Substitutions in a helical minibinder against Dnd system-associated protein 4

The binder covered a largely helical surface of Dnd system-associated protein 4 from Cyanobacteriota, where nonpolar side chains were bordered by loops and charged groups. All structures and outcomes here were computed, so every effect on binding is a prediction.

Target sequence: MSLNRIRISKEQADFVKSLLSEDGSTGPFQTYADIIAFAAALGVIQKHSVSVTNPAKEPAPISVEIFVSRGYDWLFKLLAIALTQDPKILSVHDPQAEEQRLRIFEEYANGGLEKLRERLKGSVDYTERISLIINQTRSKKQDTPDEFDLSRFL

Starting binder, 66 residues: MSYEEEEEEKEEFLLMIFVEALQEILEKLMRKVKGTSDPRLQRALSKIQEEADDFEEKLEKRRRRR

A model of the two together, with the target as the first chain:
């Protein structure tokens, strides 16, 4: 049951809703799946994961099929291999490997939401601030301490 | 440009630069794996790269329809 759905901690529910561009919110993302995918990548980059012990009711747990339909099945694989560097985690039709990929995705998404919330605190333009975060990852070189230091990740 | 079109363009921009950043991570992983000589890991990363390229191409098509 939980193996096919991605859950968000109750602590992050209001923040996640604020990142949507609809339902009276001016956030930069159109769907929860996009928010959660971005957050999972951020969590892995910053090596920060959080177990979900008190899941939110809204947003309700999101079906893995919704992430796949948005084109994110490659991201599940990328994040899992980046963390484990073990090709067995990519085994197709191995339920334990699939469960581990999804658990990684869920826990690092919730960890990434914590980090994103900290980075956006006090911001009035989430789109601009998020684009700066992403662009700092792309332009990262030596000489500057940065939470997006890809050399530490790899 | 309408309000709805402007909001869709902002999300598509964020998703595009997000995918580009992830592809840079993937390229670094592929270079690191070359040094370990694990052919299963190399093949897995190449397939992930193909899937990421397909996702980026779909994002480009959505932008062009505007």
């Amino acid at each position: 049951m939980s193996l096919n759905r991605i859950r968000i901690s109750k602590e992050q529910a209001d923040f996640v809703k604020s990142l949507l561009s609809e339902d009276g919110s001016t956030g930069p993302f159109q769907t929860y799946a996009d928010i959660i995918a971005f957050a999972a990548a951020l969590g892995v980059i910053q090596k920060h994961s959080v177990s979900v012990t008190n899941p939110a009711k809204e947003p309700a747990p999101i079906s893995v099929e919704i992430f796949v339909s948005r084109g994110y099945d490659w991201l599940f694989k990328l994040l899992a291999i980046a963390l484990t560097q073990d090709p067995k985690i990519l085994s197709v039709h191995d339920p334990q490997a699939e469960e581990q990929r999804l658990r990684i995705f869920e826990e690092y998404a919730n960890g990434g939401l914590e980090k994103l919330r900290e980075r956006l605190k006090g911001s009035v333009d989430y789109t601009e601030r998020i684009s700066l975060i992403i662009n700092q990852t792309r332009s990262k070189k030596q000489d500057t301490p940065d939470e997006f230091d890809l050399s530490r990740f790899l | 440009m309408s309000y709805e079109e402007e909001e869709e363009e902002k999300e598509e921009f964020l998703l595009m630069i997000f995918v580009e950043a992830l592809q840079e991570i993937l390229e670094k992983l592929m270079r690191k794996v070359k040094g370990t000589s694990d052919p299963r890991l190399q093949r897995a990363l190449s397939k992930i790269q193909e899937e990421a390229d397909d996702f980026e191409e779909k994002l480009e098509k959505r932008r062009r329809r505007r």

The binder's first helix ran from target Pro28 and Gln30, past Phe38 and Ile134, to Leu154. Its second helix lay along target Trp74, Lys77 and Ile81. Each mutant was made from the running best, initially the starting design, and compared with it.

1. R40L, L45Y and I48F altered the second helix, where Arg40 had rested on target Pro87, Leu45 had grazed Ile81, and Ile48 had packed against Lys77 and Leu78. The mutant ranked far lower. No reliable pose emerged, though two new aromatic rings may have crowded the helix.

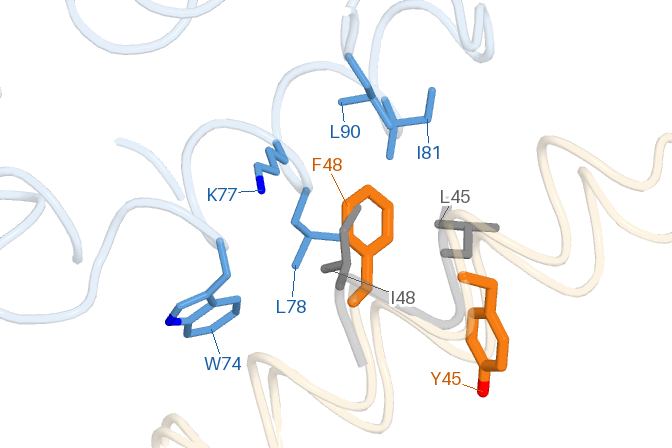
I48F and L45Y overlaid on the earlier pose near target Lys77, Leu78 and Ile81, with old side chains gray, new ones orange and target residues blue. Here and below, any dashes link polar atoms that lie close in one sampled model; the text follows the consensus of the predictions, so the two can differ.

2. F18L, K28Y and I48M came next. Phe18 had lain against target Phe38 and Ala41, Ile48 against Lys77 and Leu78, and Lys28 had lacked a steady partner. The set was predicted to impair binding. Its placement was uncertain, but leucine would plausibly fill less of the space the ring had occupied.

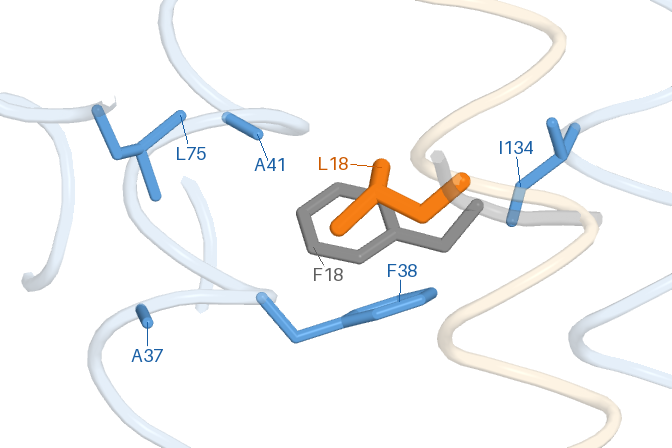
F18L beside target Ala37, Phe38 and Ala41.

3. E11H, K32M and E51W replaced three charged residues. Glu11 had touched target Phe29 and hydrogen-bonded to the Gln30 backbone, close to Asp34. Lys32 had bonded to the backbone of target Leu154, and Glu51 had touched Trp74 and paired with Lys77. Binding was predicted to weaken greatly. The binder could not be placed reliably, so the loss of these polar interactions remained only a possible cause.

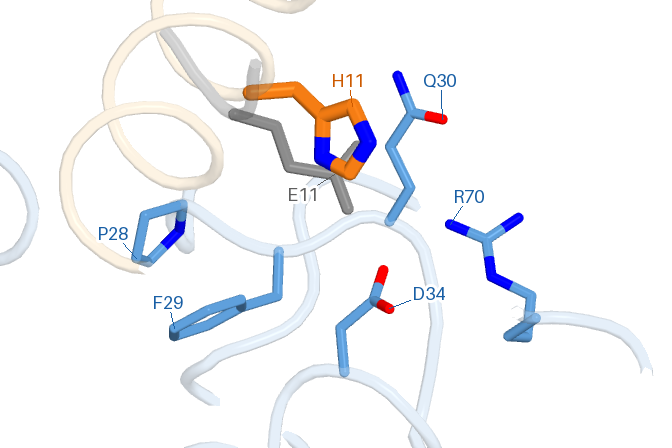
E11H overlaid on the earlier pose near target Phe29, Gln30 and Asp34.

4. E11H was combined with K47D and E60K. Of the old residues, only Glu11, beside target Phe29, Gln30 and Asp34, had made steady contact. The mutant ranked higher and became the running best. His11 packed on target Gln30, while Asp47 and Lys60 found no partners. Removing an acid near Asp34 may have eased repulsion, although the distant charge changes could also have contributed. Histidine alone seemed unlikely to explain mutant 3.

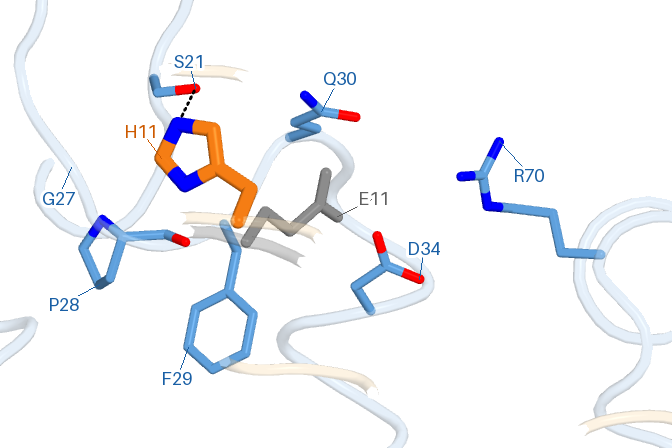
E11H among target Pro28, Gln30 and Asp34.

5. E51L, A52L and F55Q changed the residues around target Trp74. Glu51 had paired with target Lys77, Ala52 had sat against Trp74, and Phe55 had covered Gly71, Tyr72 and Trp74. The combination was predicted to be strongly deleterious. No dependable pose was found; losing a ring and a salt bridge while enlarging the alanine may have spoiled the fit.

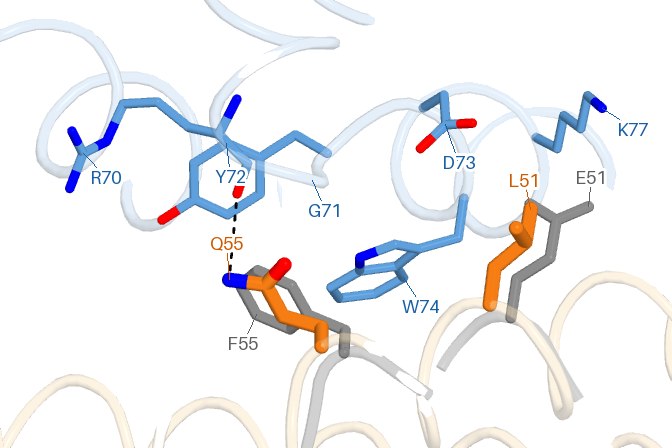
F55Q and E51L near target Tyr72, Trp74 and Lys77.

6. L14M alone replaced a leucine nestled against target Pro28, Ile130 and Ser131. It was predicted to weaken binding. Met14 kept the last two partners but exchanged Pro28 for Thr127, suggesting that branched leucine fitted this site better than a longer, flexible chain.

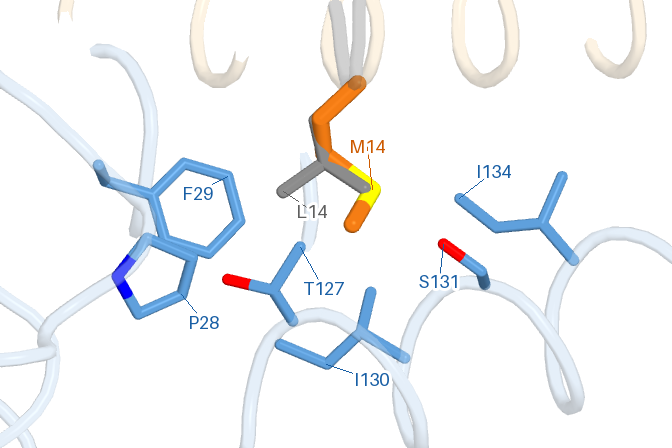
L14M among target Pro28, Thr127, Ile130 and Ser131.

7. L14W, A21E and F55M involved both helices. Leu14 had touched target Pro28, Ile130 and Ser131, Ala21 had met Arg138, and Phe55 had covered Gly71, Tyr72 and Trp74. The mutant was predicted to bind much more weakly. Its pose was unresolved, leaving an oversized Trp14 as one of several possible causes.

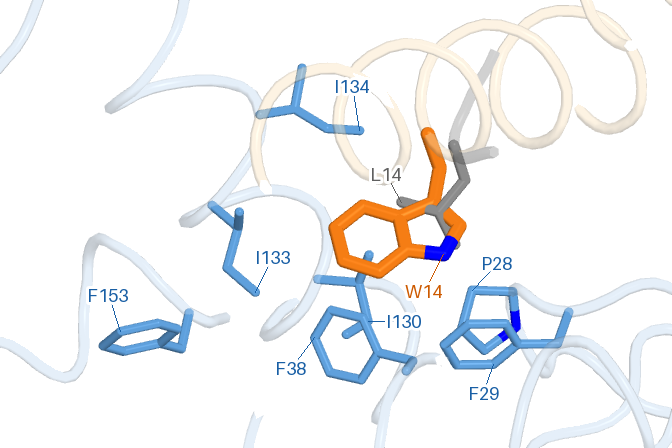
L14W near target Pro28, Phe29 and Ile130.

8. L15R, T36R and R40E were made together. Leu15 had lain against target Asp34, Thr36 in the binder's loop had lacked steady contact, and Arg40 had rested on Pro87. They were predicted to improve binding and were carried forward. Arg15 hydrogen-bonded to the backbone of target Arg70 despite their like charges, Arg36 brushed Gln85 and Leu154, and Glu40 stayed on Pro87. Binder His11 also gained a bond to the target Gly27 backbone. Arginine probably suited this polar edge better than leucine, though its share was not isolated.

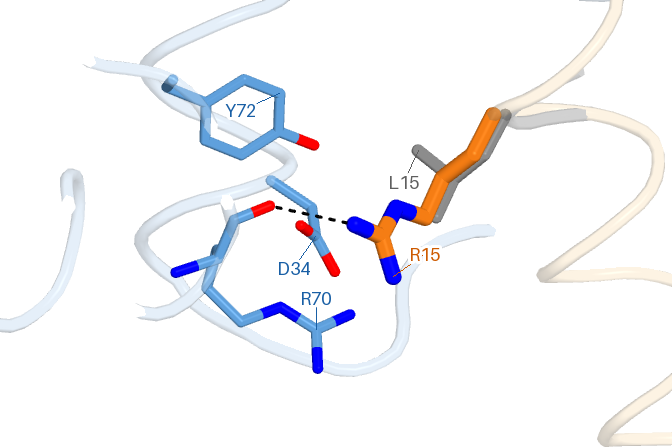
L15R beside target Asp34, Arg70 and Tyr72.

9. I17W, R36K and E40Q followed. Ile17 had packed on target Ser131 and Ile134, Arg36 had brushed Gln85 and Leu154, and Glu40 had touched Pro87. The mutant ranked lower. Trp17 reached target Phe38 but left Ser131, Lys36 grazed only Gln85, and Gln40 kept Pro87. Binder Leu14 also lost Ser131 and Arg15 lost its backbone bond, so the large ring may have unsettled the helix.

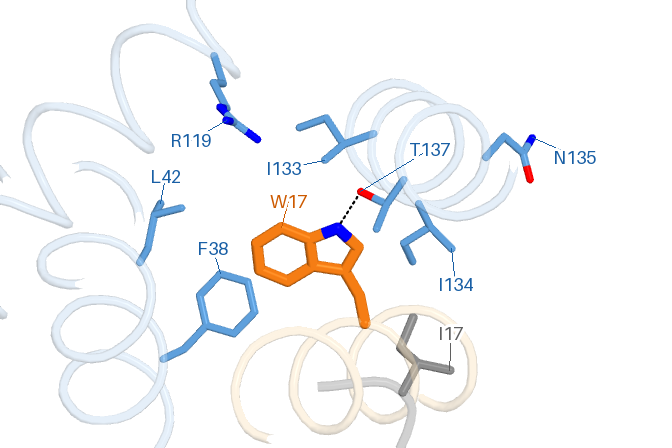
I17W near target Phe38 and Ile134.

10. L22V, L29W and E51F replaced Leu22, on target Trp74 and Leu75; Leu29, on Leu150 and Leu154; and Glu51, paired with Lys77. They were predicted to impair binding severely. Without a trustworthy pose, a cavity at 22, crowding at 29 and the missing salt bridge could not be told apart as causes.

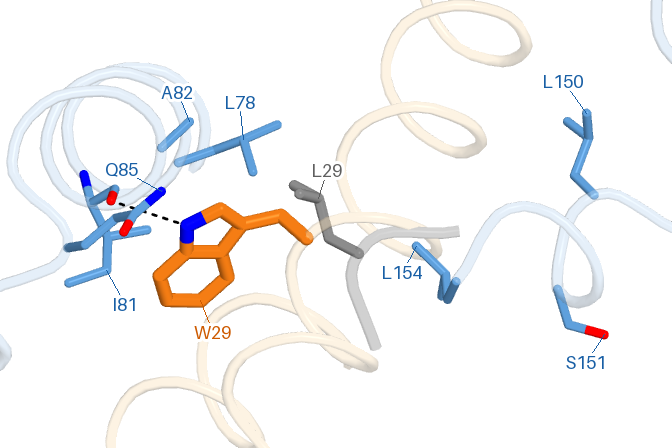
L29W near target Ile81, Leu150 and Leu154.

11. M16L changed a first-helix residue with no steady target contact. The substitution was predicted to be beneficial and joined the running best. Leu16 made no steady contact either, so the interface did not explain the gain.

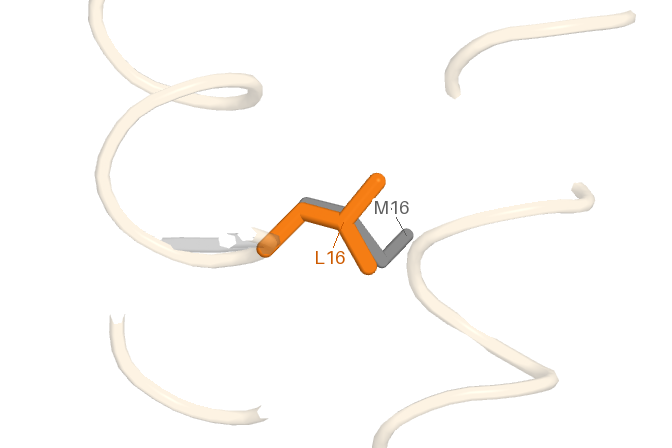
M16L, with no target residue close enough to be drawn.

12. F18L was paired with E40Q and I48N. Phe18 had contacted target Ala37, Phe38 and Ala41, Glu40 had touched Pro87, and Ile48 had packed on Lys77 and Leu78. The mutant ranked far lower. Leu18 retained only Phe38, and Gln40 merely skimmed Pro87. Asn48 kept Leu78 and bonded to the target Trp74 backbone, but left Lys77. One hydrogen bond apparently could not repay the lost nonpolar packing.

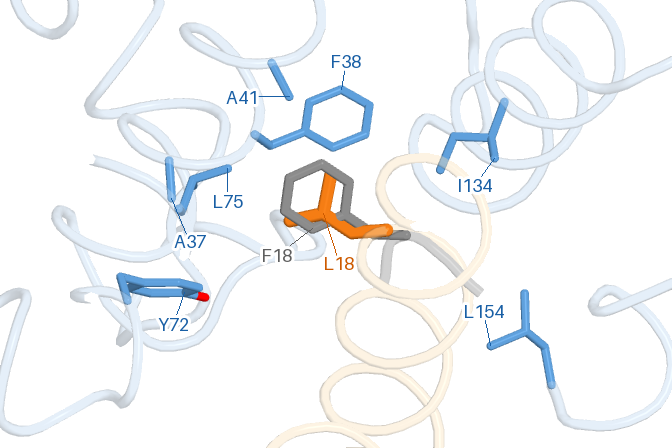
F18L among target Ala37, Phe38 and Ala41.

13. A21L and A44H enlarged two alanines. Ala21 had touched target Arg138, and Ala44 had only grazed Ile81, Pro87 and Leu90. The mutant was predicted to bind more tightly and became the running best. Leu21 reached target Ile45, Ile134 and Thr137 as well as Arg138, while His44 packed on Leu90. Both probably filled space that a methyl group had left empty, although neither was tested alone.

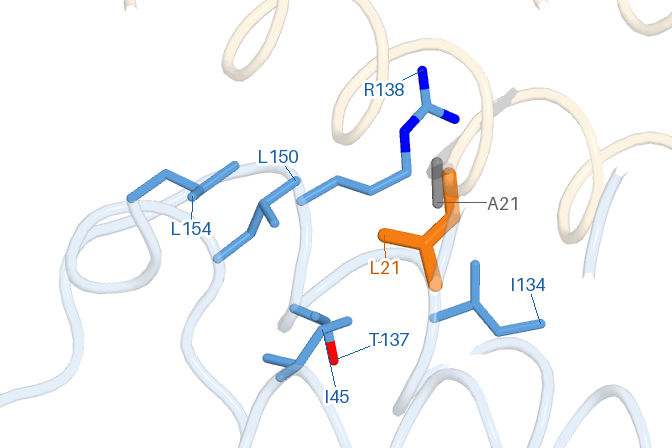
A21L among target Ile45, Ile134, Thr137 and Arg138.

14. I17R, L21Y and E51D were combined. Ile17 had touched target Ser131 and Ile134, Leu21 had sat among Ile45, Ile134, Thr137 and Arg138, and Glu51 had lain on Trp74. The set was predicted to be deleterious. Arg17 hydrogen-bonded to target Ser131 and Asn135 but approached the positive Arg138. Tyr21 bonded to the Phe38 and Leu42 backbones and left Ile45, while Asp51 stayed on Trp74. The pose shifted and binder Arg15 lost its backbone bond, suggesting that the new bonds came at the cost of overall fit.

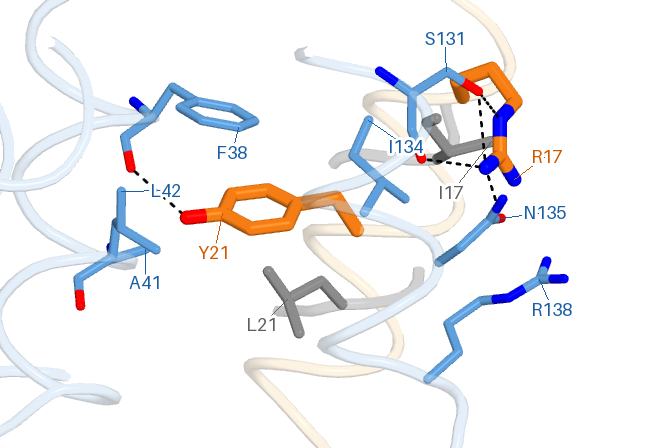
L21Y and I17R near target Phe38, Leu42, Ser131 and Arg138.

15. L14Y, L45F and A52G replaced Leu14, on target Pro28, Phe29, Ile130 and Ser131; Leu45, lightly touching Ile81; and Ala52, on Trp74. Binding was predicted to weaken sharply. Tyr14 kept only Pro28, Phe45 had no steady partner, and Gly52 scarcely reached Trp74. The ring at 14 probably fitted poorly, and glycine may also have loosened the second helix.

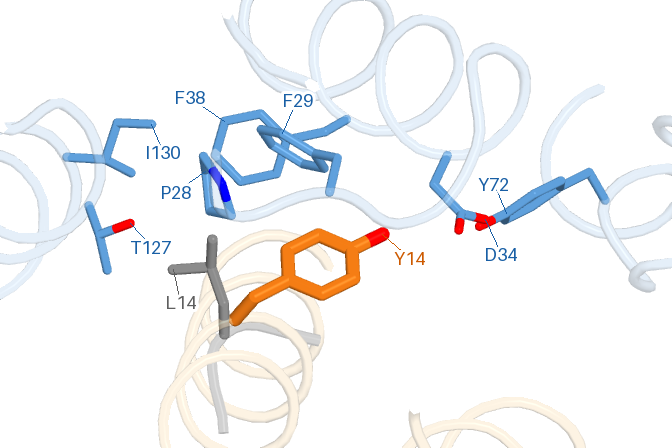
L14Y near target Pro28, Phe29 and Ile130.

16. R15P and L26R altered the first helix, where Arg15 had bonded to the target Arg70 backbone and Leu26 had packed on Leu78. The mutant ranked much lower. Pro15 made no steady contact, Arg26 stayed against Leu78, and binder His11 lost its contacts as the pose moved. Proline, which lacks a backbone NH, likely distorted the helix, and a charge beside Leu78 may have added to the cost.

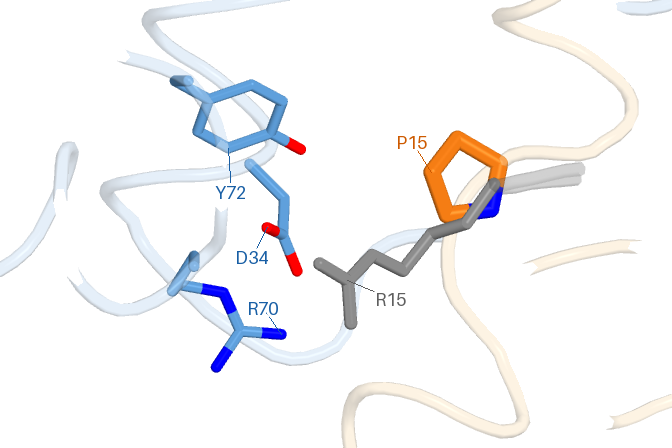
R15P near target Asp34, Arg70 and Tyr72.

17. E7Q, I17N and K32M replaced Glu7, on target Thr26; Ile17, on Ser131 and Ile134; and Lys32, on Gln85 and Leu154. They were predicted to impair binding. Gln7 lost its contact, Asn17 kept only Ile134, and Met32 traded Leu154 for Leu150. Binder Leu21 also left target Ile45. Asparagine may have been too small and polar for its site, though the other substitutions could share responsibility.

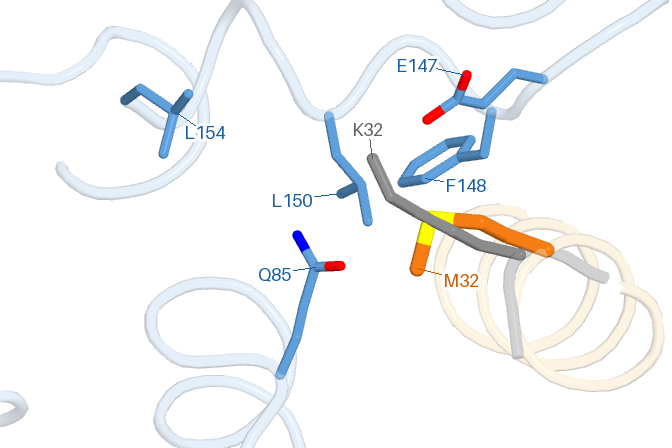
K32M near target Gln85, Leu150 and Leu154.

Mutant 13 was the best overall, ranking far higher than the start with a confidently modelled interface. It carried E11H, L15R, M16L, A21L, T36R, R40E, A44H, K47D and E60K.

Final binder: MSYEEEEEEKHEFLRLIFVELLQEILEKLMRKVKGRSDPELQRHLSDIQEEADDFEEKLKKRRRRR

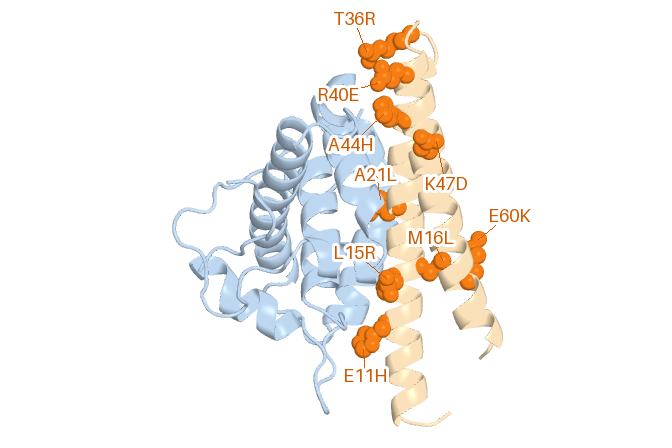
The final complex, with the target pale blue, the binder pale orange and side chains that differ from the start as orange spheres.

The predictions favored closely fitted nonpolar side chains along the first helix: Leu14 against target Pro28 and Ile130, Ile17 on Ile134, Phe18 on Phe38, and Leu21 between Ile45 and Arg138. Binder Leu22, Leu26 and Leu29 extended this strip over target Trp74, Leu78 and Ile81. On the second helix, the best design kept Ile48 on target Leu78 and Ala52 and Phe55 on Trp74, and added His44 on Leu90.

At the edges, the predictions favored polar residues. Binder His11 and Arg15 bonded to the target backbone at Gly27 and Arg70, while Glu20 and Glu24 paired with target Arg138.

They argued against large rings at binder positions 14, 17 and 21, smaller side chains at 18 and 55, polar residues at 17 and 48, and proline or glycine within the helices. Most of these preferences were inferred from combined substitutions; only leucine over methionine, at both 14 and 16, was shown in isolation.